# Mutating a minibinder against a DUF4265 domain-containing protein

The surface covered by the binder lay on a DUF4265 domain-containing protein from Micromonosporaceae. It was made of strands and neighbouring loops, with exposed backbone available for hydrogen bonding, a tryptophan and a histidine to pack against, and charged side chains nearby. All structures and binding effects described here were computed, and none was measured.

Target sequence: MTSAADHPPPAGQGLVMVRFGLTRDPDSRAPDSGWPHPVDSEGLWAGPLGDGRYRLENTPWFAENLSNQDIVEAVEHEGTRWITRKAHWSGHLTVRVTHRDPLDPAVVLDPAAVLDAFADLGVRGESAAPAYRIIALDIPPDADLRAILSRLRSGRSDGTWDFEEACVSTEWRGR

Starting sequence of the 63-residue minibinder: KIININEDNDGRLYVQANIEALLDKELFVIYDGKIYDFDGEIDKEENKIRLKLDDEEKEVEVR

Here is the predicted structure of the unmutated complex.
Amino acid sequence: MTSAADHPPPAGQGLVMVRFGLTRDPDSRAPDSGWPHPVDSEGLWAGPLGDGRYRLENTPWFAENLSNQDIVEAVEHEGTRWITRKAHWSGHLTVRVTHRDPLDPAVVLDPAAVLDAFADLGVRGESAAPAYRIIALDIPPDADLRAILSRLRSGRSDGTWDFEEACVSTEWRGR
Amino acid sequence: KIININEDNDGRLYVQANIEALLDKELFVIYDGKIYDFDGEIDKEENKIRLKLDDEEKEVEVR
């Protein structure tokens, strides 16, 4: 039996689920906390574009190198629509805010507070189920990358959170 | 279990995985827009996967 992390459907019509296969280990820092059981795939909602192409309508919690609004190719295999490549990057970035230490009860992330901390910069996001302790940030094209990165680093420095870069630009990496 | 094969700028094939997590699993391989049944061997000592895709033998680094 495979374990899957499926997003709830976002607002919109005609969306279908595409699935990203996960090969990385789950975070071993919290194997016994319900965080996370080994997760073999992530289900993302997407709009069909034809010819096996789909526009993502979620910001991934686990998938590598994918962002909201990316165009992906997917192929049906045994009843599941698997993402097989990124056809076109949307220009959105994906950065994930995580617990600094998922076993430390003194560091508890409130997803709403995390998202509010970046809302004035145009950043949106999606929180995974509480057991995963991941908030995926959707950074739109032309966002103020310096300001966003500064806030992310400040929260890491003062012990509020950690973060990881899932899909970022060369400009982001140079800062 | 799905294995996503990537290609770096030098044309080298790799997968980001813990090689231990791939042992004793029913595997499928995604490469270049296609899905394949796994037909190959996992070399834990060299941290590599050797497999056949469309009758071509490929060597994939585990990173």

On the binder's first strand, Lys1 formed a salt bridge with target Asp40, Ile2 rested against target Gly21 and Trp82, and Asn4 hydrogen-bonded to the backbone of that glycine. Binder Gln16 and Ala17 met target Thr23, while binder Phe28, Ile30 and Ile35 covered target His77, Trp82 and Thr84. Each design was made from, and compared with, the best one so far, called the template. All mutations were in the binder.

## Design 1: glutamine in place of Lys1, histidine in place of Phe28

With glutamine in place of Lys1 and histidine in place of Phe28, recognition of the target was predicted to continue about unaltered. Gln1 kept the lysine's hydrogen bond to the backbone of target Leu22 but lost the salt bridge. His28 only grazed target His77, and binder Gln16 lost its backbone hydrogen bond to target Thr23. The contacts did not explain why these losses cost so little. The starting design remained the template.

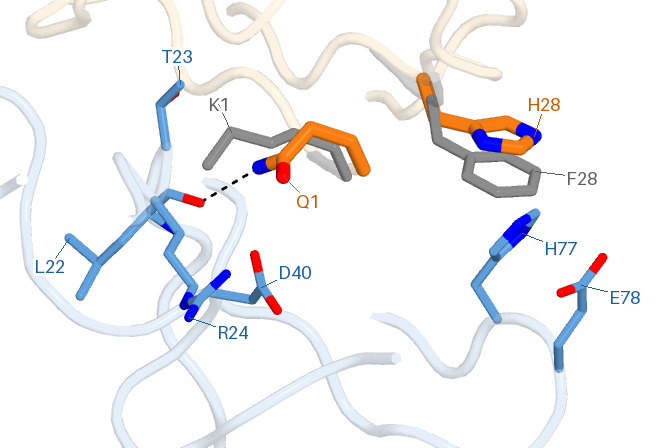
Glutamine in place of Lys1 and histidine in place of Phe28 near target Leu22, Asp40 and His77, with old side chains gray, new ones orange and target residues blue. Dashes in these pictures mark polar contacts in a single prediction; the text follows the consensus of the predictions, so the two can differ.

## Design 2: tryptophan in place of Ile2

Judged against the template, the design with tryptophan in place of Ile2 had a looser predicted hold. Isoleucine had fitted against target Gly21 and Trp82, whereas the mutant could not be placed reliably. The indole ring may have been too large for that space.

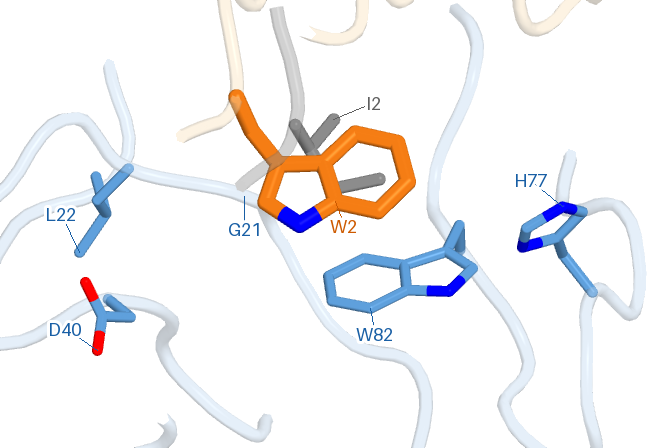
Tryptophan in place of Ile2, with target Gly21, His77 and Trp82.

## Design 3: phenylalanine in place of Ile30

Phenylalanine in place of Ile30 was likely a setback for predicted binding. Ile30, on the third strand, had lain against target Thr84, and no dependable binding arrangement emerged without it. A rigid ring perhaps suited that spot less well than a compact, branched side chain.

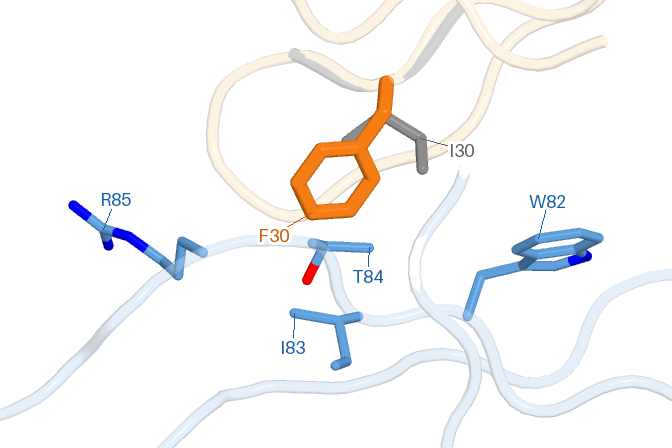
Phenylalanine in place of Ile30, overlaid on the template's pose beside target Trp82, Thr84 and Arg85.

## Design 4: aspartate in place of Asn9

The computed effect of aspartate in place of Asn9 was favorable. Neither residue made a persistent target contact from this loop, so direct contacts did not explain the gain. The mutation added negative charge with little change in shape, making longer-range electrostatics one possibility. This design became the template.

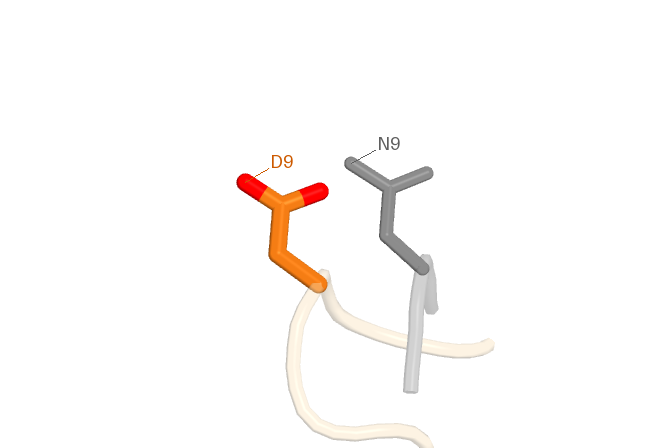
Aspartate in place of Asn9, with no target residue near enough to be drawn.

## Design 5: alanine in place of Asp37

The design with alanine in place of Asp37 was expected to bind far more weakly than the template. Asp37, on the fourth strand, had only brushed target His77. Alanine made no lasting contact, although binder Ile3 now touched target Thr23. Such small changes did not account for so large a loss.

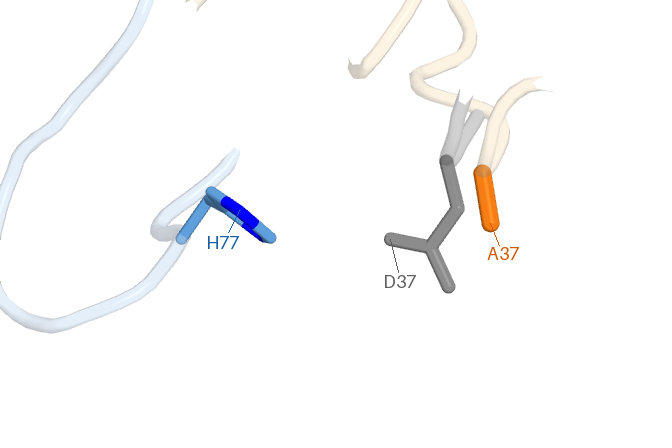
Alanine in place of Asp37, with target His77.

## Design 6: tyrosine in place of Phe28, glutamate in place of Asp37

With tyrosine in place of Phe28 and glutamate in place of Asp37, recognition was predicted to deteriorate. Tyr28 preserved the packing against target His77, but Glu37 found no stable partner on the target, and binder Ile2 lost touch with target Gly21. Keeping the negative charge at position 37 was not enough in this design, though neither mutation could be blamed separately.

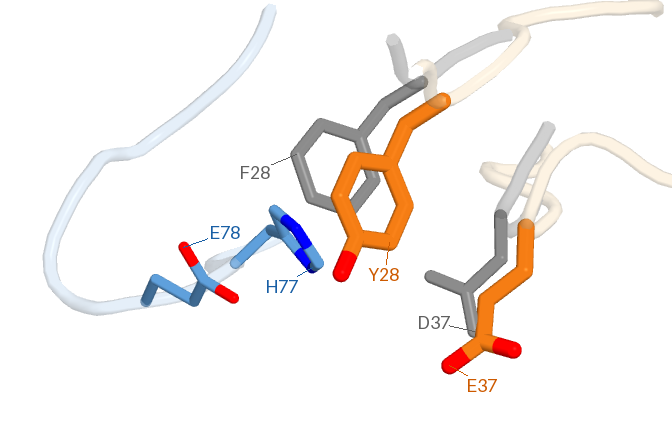
Tyrosine in place of Phe28 and glutamate in place of Asp37, near target His77 and Glu78.

## Design 7: leucine in place of Gly33

Relative to the template, leucine in place of Gly33 gave a far looser modelled hold. The backbone of this loop glycine had hydrogen-bonded to the backbone of target Thr84, and the mutant's position on the target was uncertain. Glycine permits close approaches and backbone angles that other residues resist, and either could have mattered here.

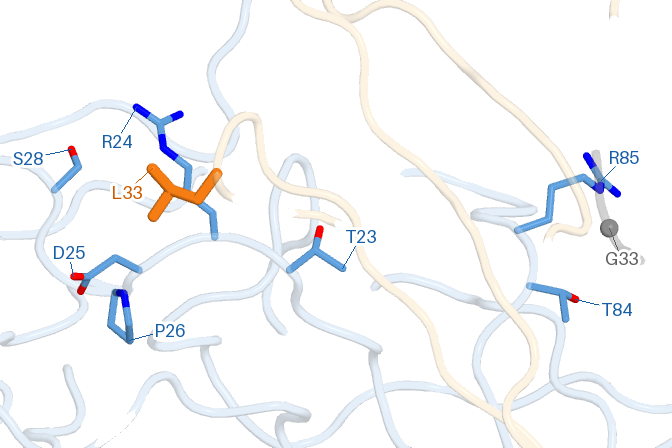
Leucine in place of Gly33, overlaid on the template's pose, with target residues including Thr23, Thr84 and Arg85.

## Design 8: histidine in place of Gly33

Histidine in place of Gly33 was predicted to be a large setback. No reliable complex emerged in which to look for the backbone bond to target Thr84. Because a polar ring fared like leucine, the difficulty seemed to go beyond hydrophobicity.

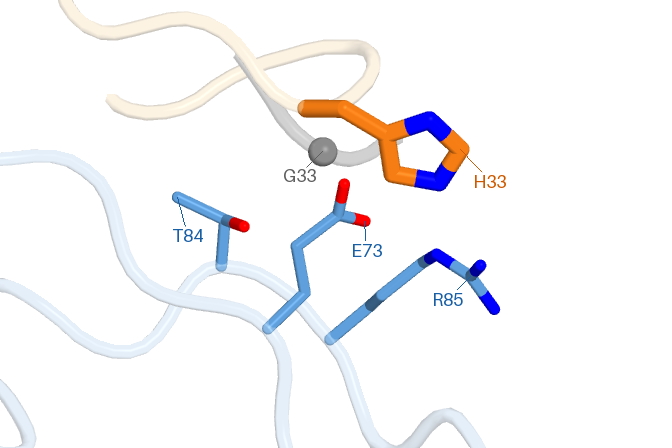
Histidine in place of Gly33, with target Glu73, Thr84 and Arg85.

## Design 9: alanine in place of Asn4

The effect of alanine in place of Asn4 on computed binding was strongly detrimental. Asparagine had hydrogen-bonded to the backbone of target Gly21, which a methyl side chain cannot do. The mutant had no well-defined placement, suggesting that the amide helped anchor the first strand.

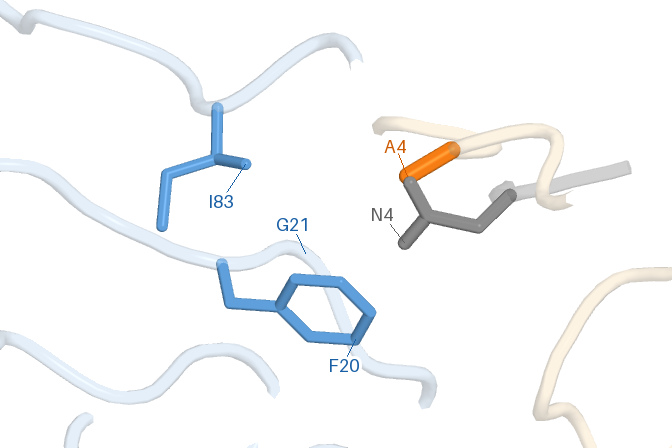
Alanine in place of Asn4, with target Phe20, Gly21 and Ile83.

## Design 10: proline in place of Leu22

Much weaker binding was expected with proline in place of the binder's Leu22. The leucine had leaned on target Thr23 from a loop, and the mutant could not be positioned with confidence. Proline restricts the backbone and lacks an amide hydrogen, so it may have distorted the loop as well as removing that packing.

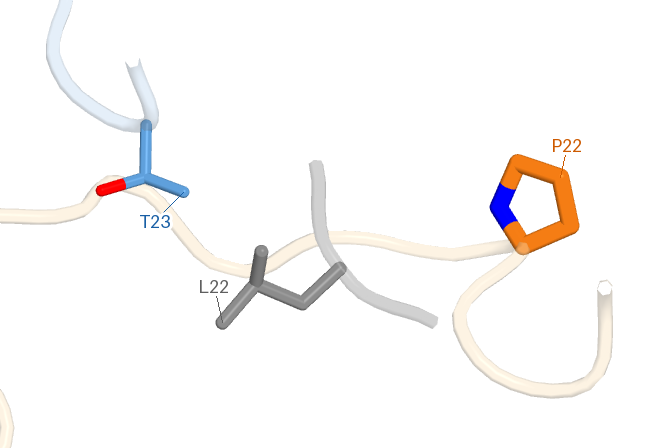
Proline in place of binder Leu22, overlaid on the template's pose beside target Thr23.

## Design 11: glutamine in place of Ile2

With glutamine in place of Ile2, recognition was predicted to deteriorate sharply. Gln2 still lay against target Gly21 and Trp82, and it added hydrogen bonds to the backbone of target Leu22 and Asp40. Binder Phe28 and Ile30 gained contact with target Trp82, while binder Gln16 reached target Glu64 but lost its backbone bond to target Thr23.

Added contacts thus did not guarantee a better design. An amide must shed water to enter an interface, and the new bonds may not have repaid that cost.

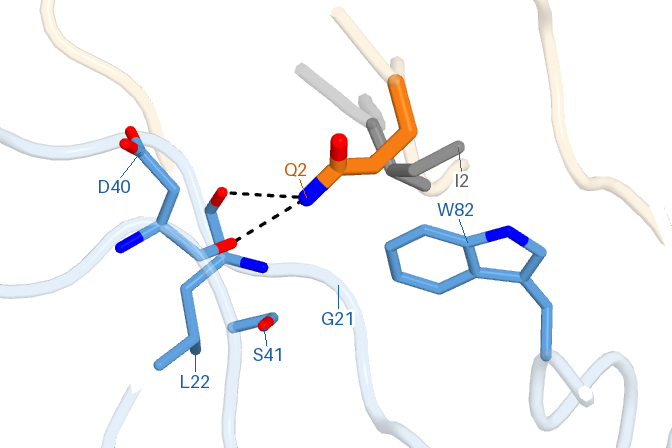
Glutamine in place of Ile2, with target Gly21, Leu22, Asp40 and Trp82.

## Design 12: arginine in place of Lys1, asparagine in place of Ala17

Judged against the template, arginine in place of Lys1 together with asparagine in place of Ala17 left the predicted hold far looser. Both original residues had touched target Thr23 in the template, and Lys1 had also paired with target Asp40. The mutant's binding geometry was unresolved. Since arginine kept the charge, crowding at position 17 was a plausible cause, but the mutations were not tried apart.

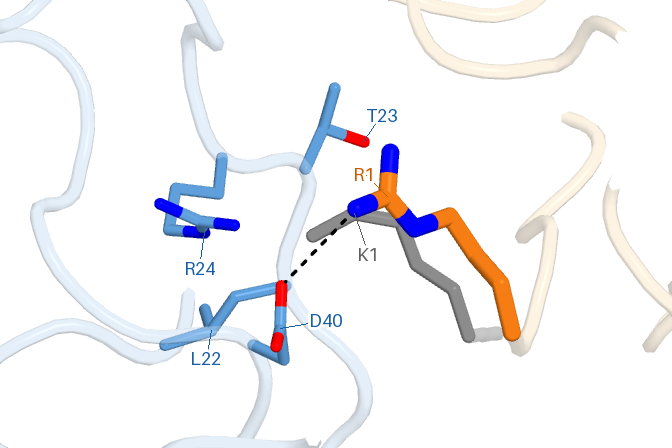
Arginine in place of Lys1, with target Leu22, Thr23, Arg24 and Asp40.

## Design 13: leucine in place of Ile2

Leucine in place of Ile2 was likely a step backward for modelled binding. It stayed against target Trp82 but no longer met target Gly21. With a larger residue, a polar one and now an isomer all falling short, the site appeared to favor isoleucine's nonpolar, beta-branched shape, which also suits strands.

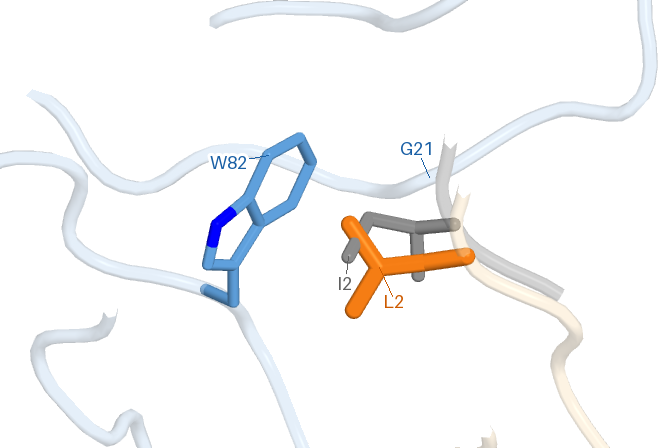
Leucine in place of Ile2, with target Gly21 and Trp82.

## Design 14: methionine in place of Asn4

The predicted effect of methionine in place of Asn4 was severely detrimental. Its side chain could not reproduce the hydrogen bond to the backbone of target Gly21, and the complex was again poorly defined. Small and long nonpolar replacements had now fared alike, pointing to a need for the amide.

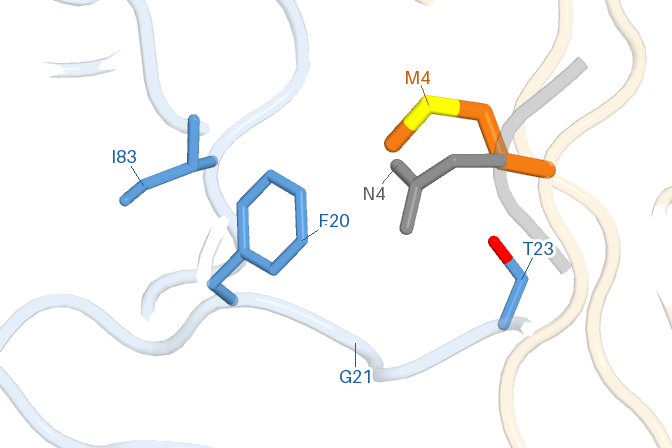
Methionine in place of Asn4, with target Phe20, Gly21, Thr23 and Ile83.

## Design 15: alanine in place of Gly33

The design with alanine in place of Gly33 was expected to bind far more weakly than the template. Where glycine had bonded to the backbone of target Thr84, alanine yielded no trustworthy arrangement. Even a methyl group seemed too much, supporting the inference that this loop needed glycine.

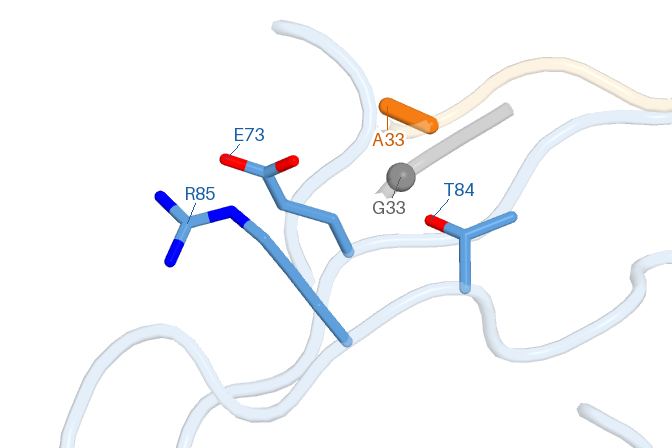
Alanine in place of Gly33, with target Glu73, Thr84 and Arg85.

## Design 16: glycine in place of Ala17, serine in place of Ala21

With glycine in place of Ala17 and serine in place of Ala21, recognition was predicted to improve greatly. Ala17 had pressed against target Thr23, whereas Gly17 lightly skimmed target Thr23, Asp25 and His37. Ala21 had lacked a consistent contact, but Ser21 lay against target Arg24 and hydrogen-bonded to its backbone.

Binder Lys1 and Asn4 also gained bonds to the backbone of target Asp40 and Gly21, respectively. Binder Ile2 exchanged target Gly21 for target His77, and binder Ile35 left target Trp82. Glycine may have let the loop settle while serine secured it, but neither could be credited alone. This design, which retained Asp9, became the template.

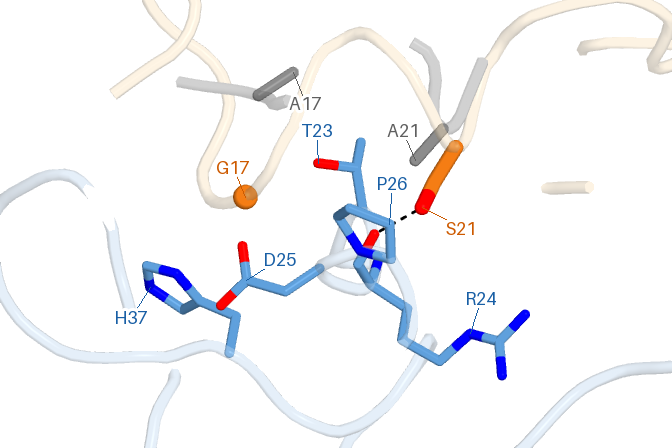
Glycine in place of Ala17 and serine in place of Ala21, with target Thr23, Arg24, Asp25 and His37.

## Design 17: tryptophan in place of Asp9

Compared with the new template, tryptophan in place of Asp9 gave a firmer predicted hold. In that template, Asp9 had formed a salt bridge with target Arg173. Tryptophan instead spread across target Val168, Ser169, Thr170 and Arg173, and binder Glu7 gained a backbone hydrogen bond to target Asn65. An indole can cover nonpolar surface and lie favorably against arginine, which probably outweighed the lost charge pair. The mutation was kept.

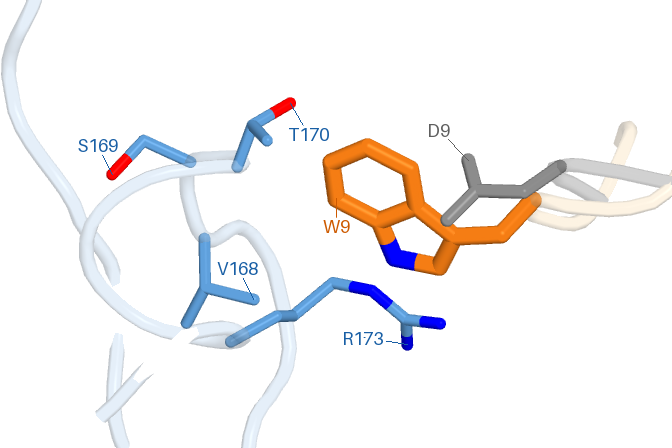
Tryptophan in place of Asp9, with target Val168, Ser169, Thr170 and Arg173.

## The final design

Design 17 was the best overall, with a confidently modelled interface and far better predicted binding than the start. It carried tryptophan in place of the original Asn9, glycine in place of Ala17 and serine in place of Ala21.

Final sequence: KIININEDWDGRLYVQGNIESLLDKELFVIYDGKIYDFDGEIDKEENKIRLKLDDEEKEVEVR

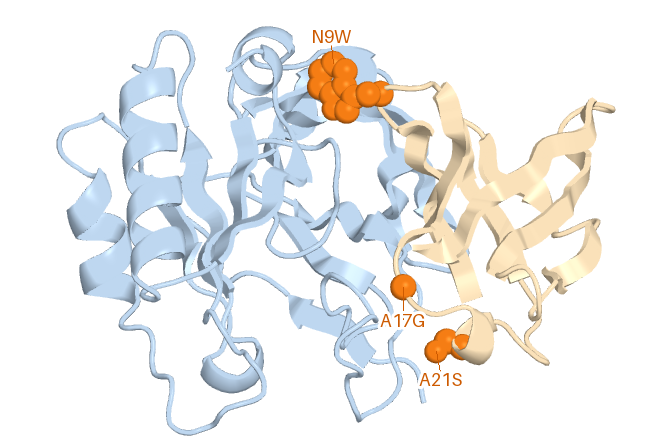
The whole final complex, with the target pale blue, the binder pale orange and side chains that differ from the start as orange spheres.

## What this target wanted from a binder

The predictions favored a binder that hydrogen-bonded to the target's exposed backbone. Binder Asn4 supplied an amide by target Gly21 and Ile83, and binder Gly33 paired backbone to backbone with target Thr84. Along the target loop around Thr23 and Arg24, they favored the small binder residues Gly17 and Ser21 together, with binder Gln16, Asn18 and Leu22 contributing further contacts.

For packing, they favored isoleucine at binder position 2 against target His77 and Trp82, isoleucine at position 30 against target Trp82 and Thr84, and a broad tryptophan ring at position 9 beside target Arg173. They also favored keeping binder Asp37, for reasons the contacts left unclear. The salt bridge from binder Lys1 seemed dispensable in the one paired design that removed its charge.

The predictions argued against any of the side chains tried at binder position 33, nonpolar replacements for Asn4, and bulkier, polar or differently branched replacements for Ile2. They also disfavored phenylalanine at position 30 and proline at position 22.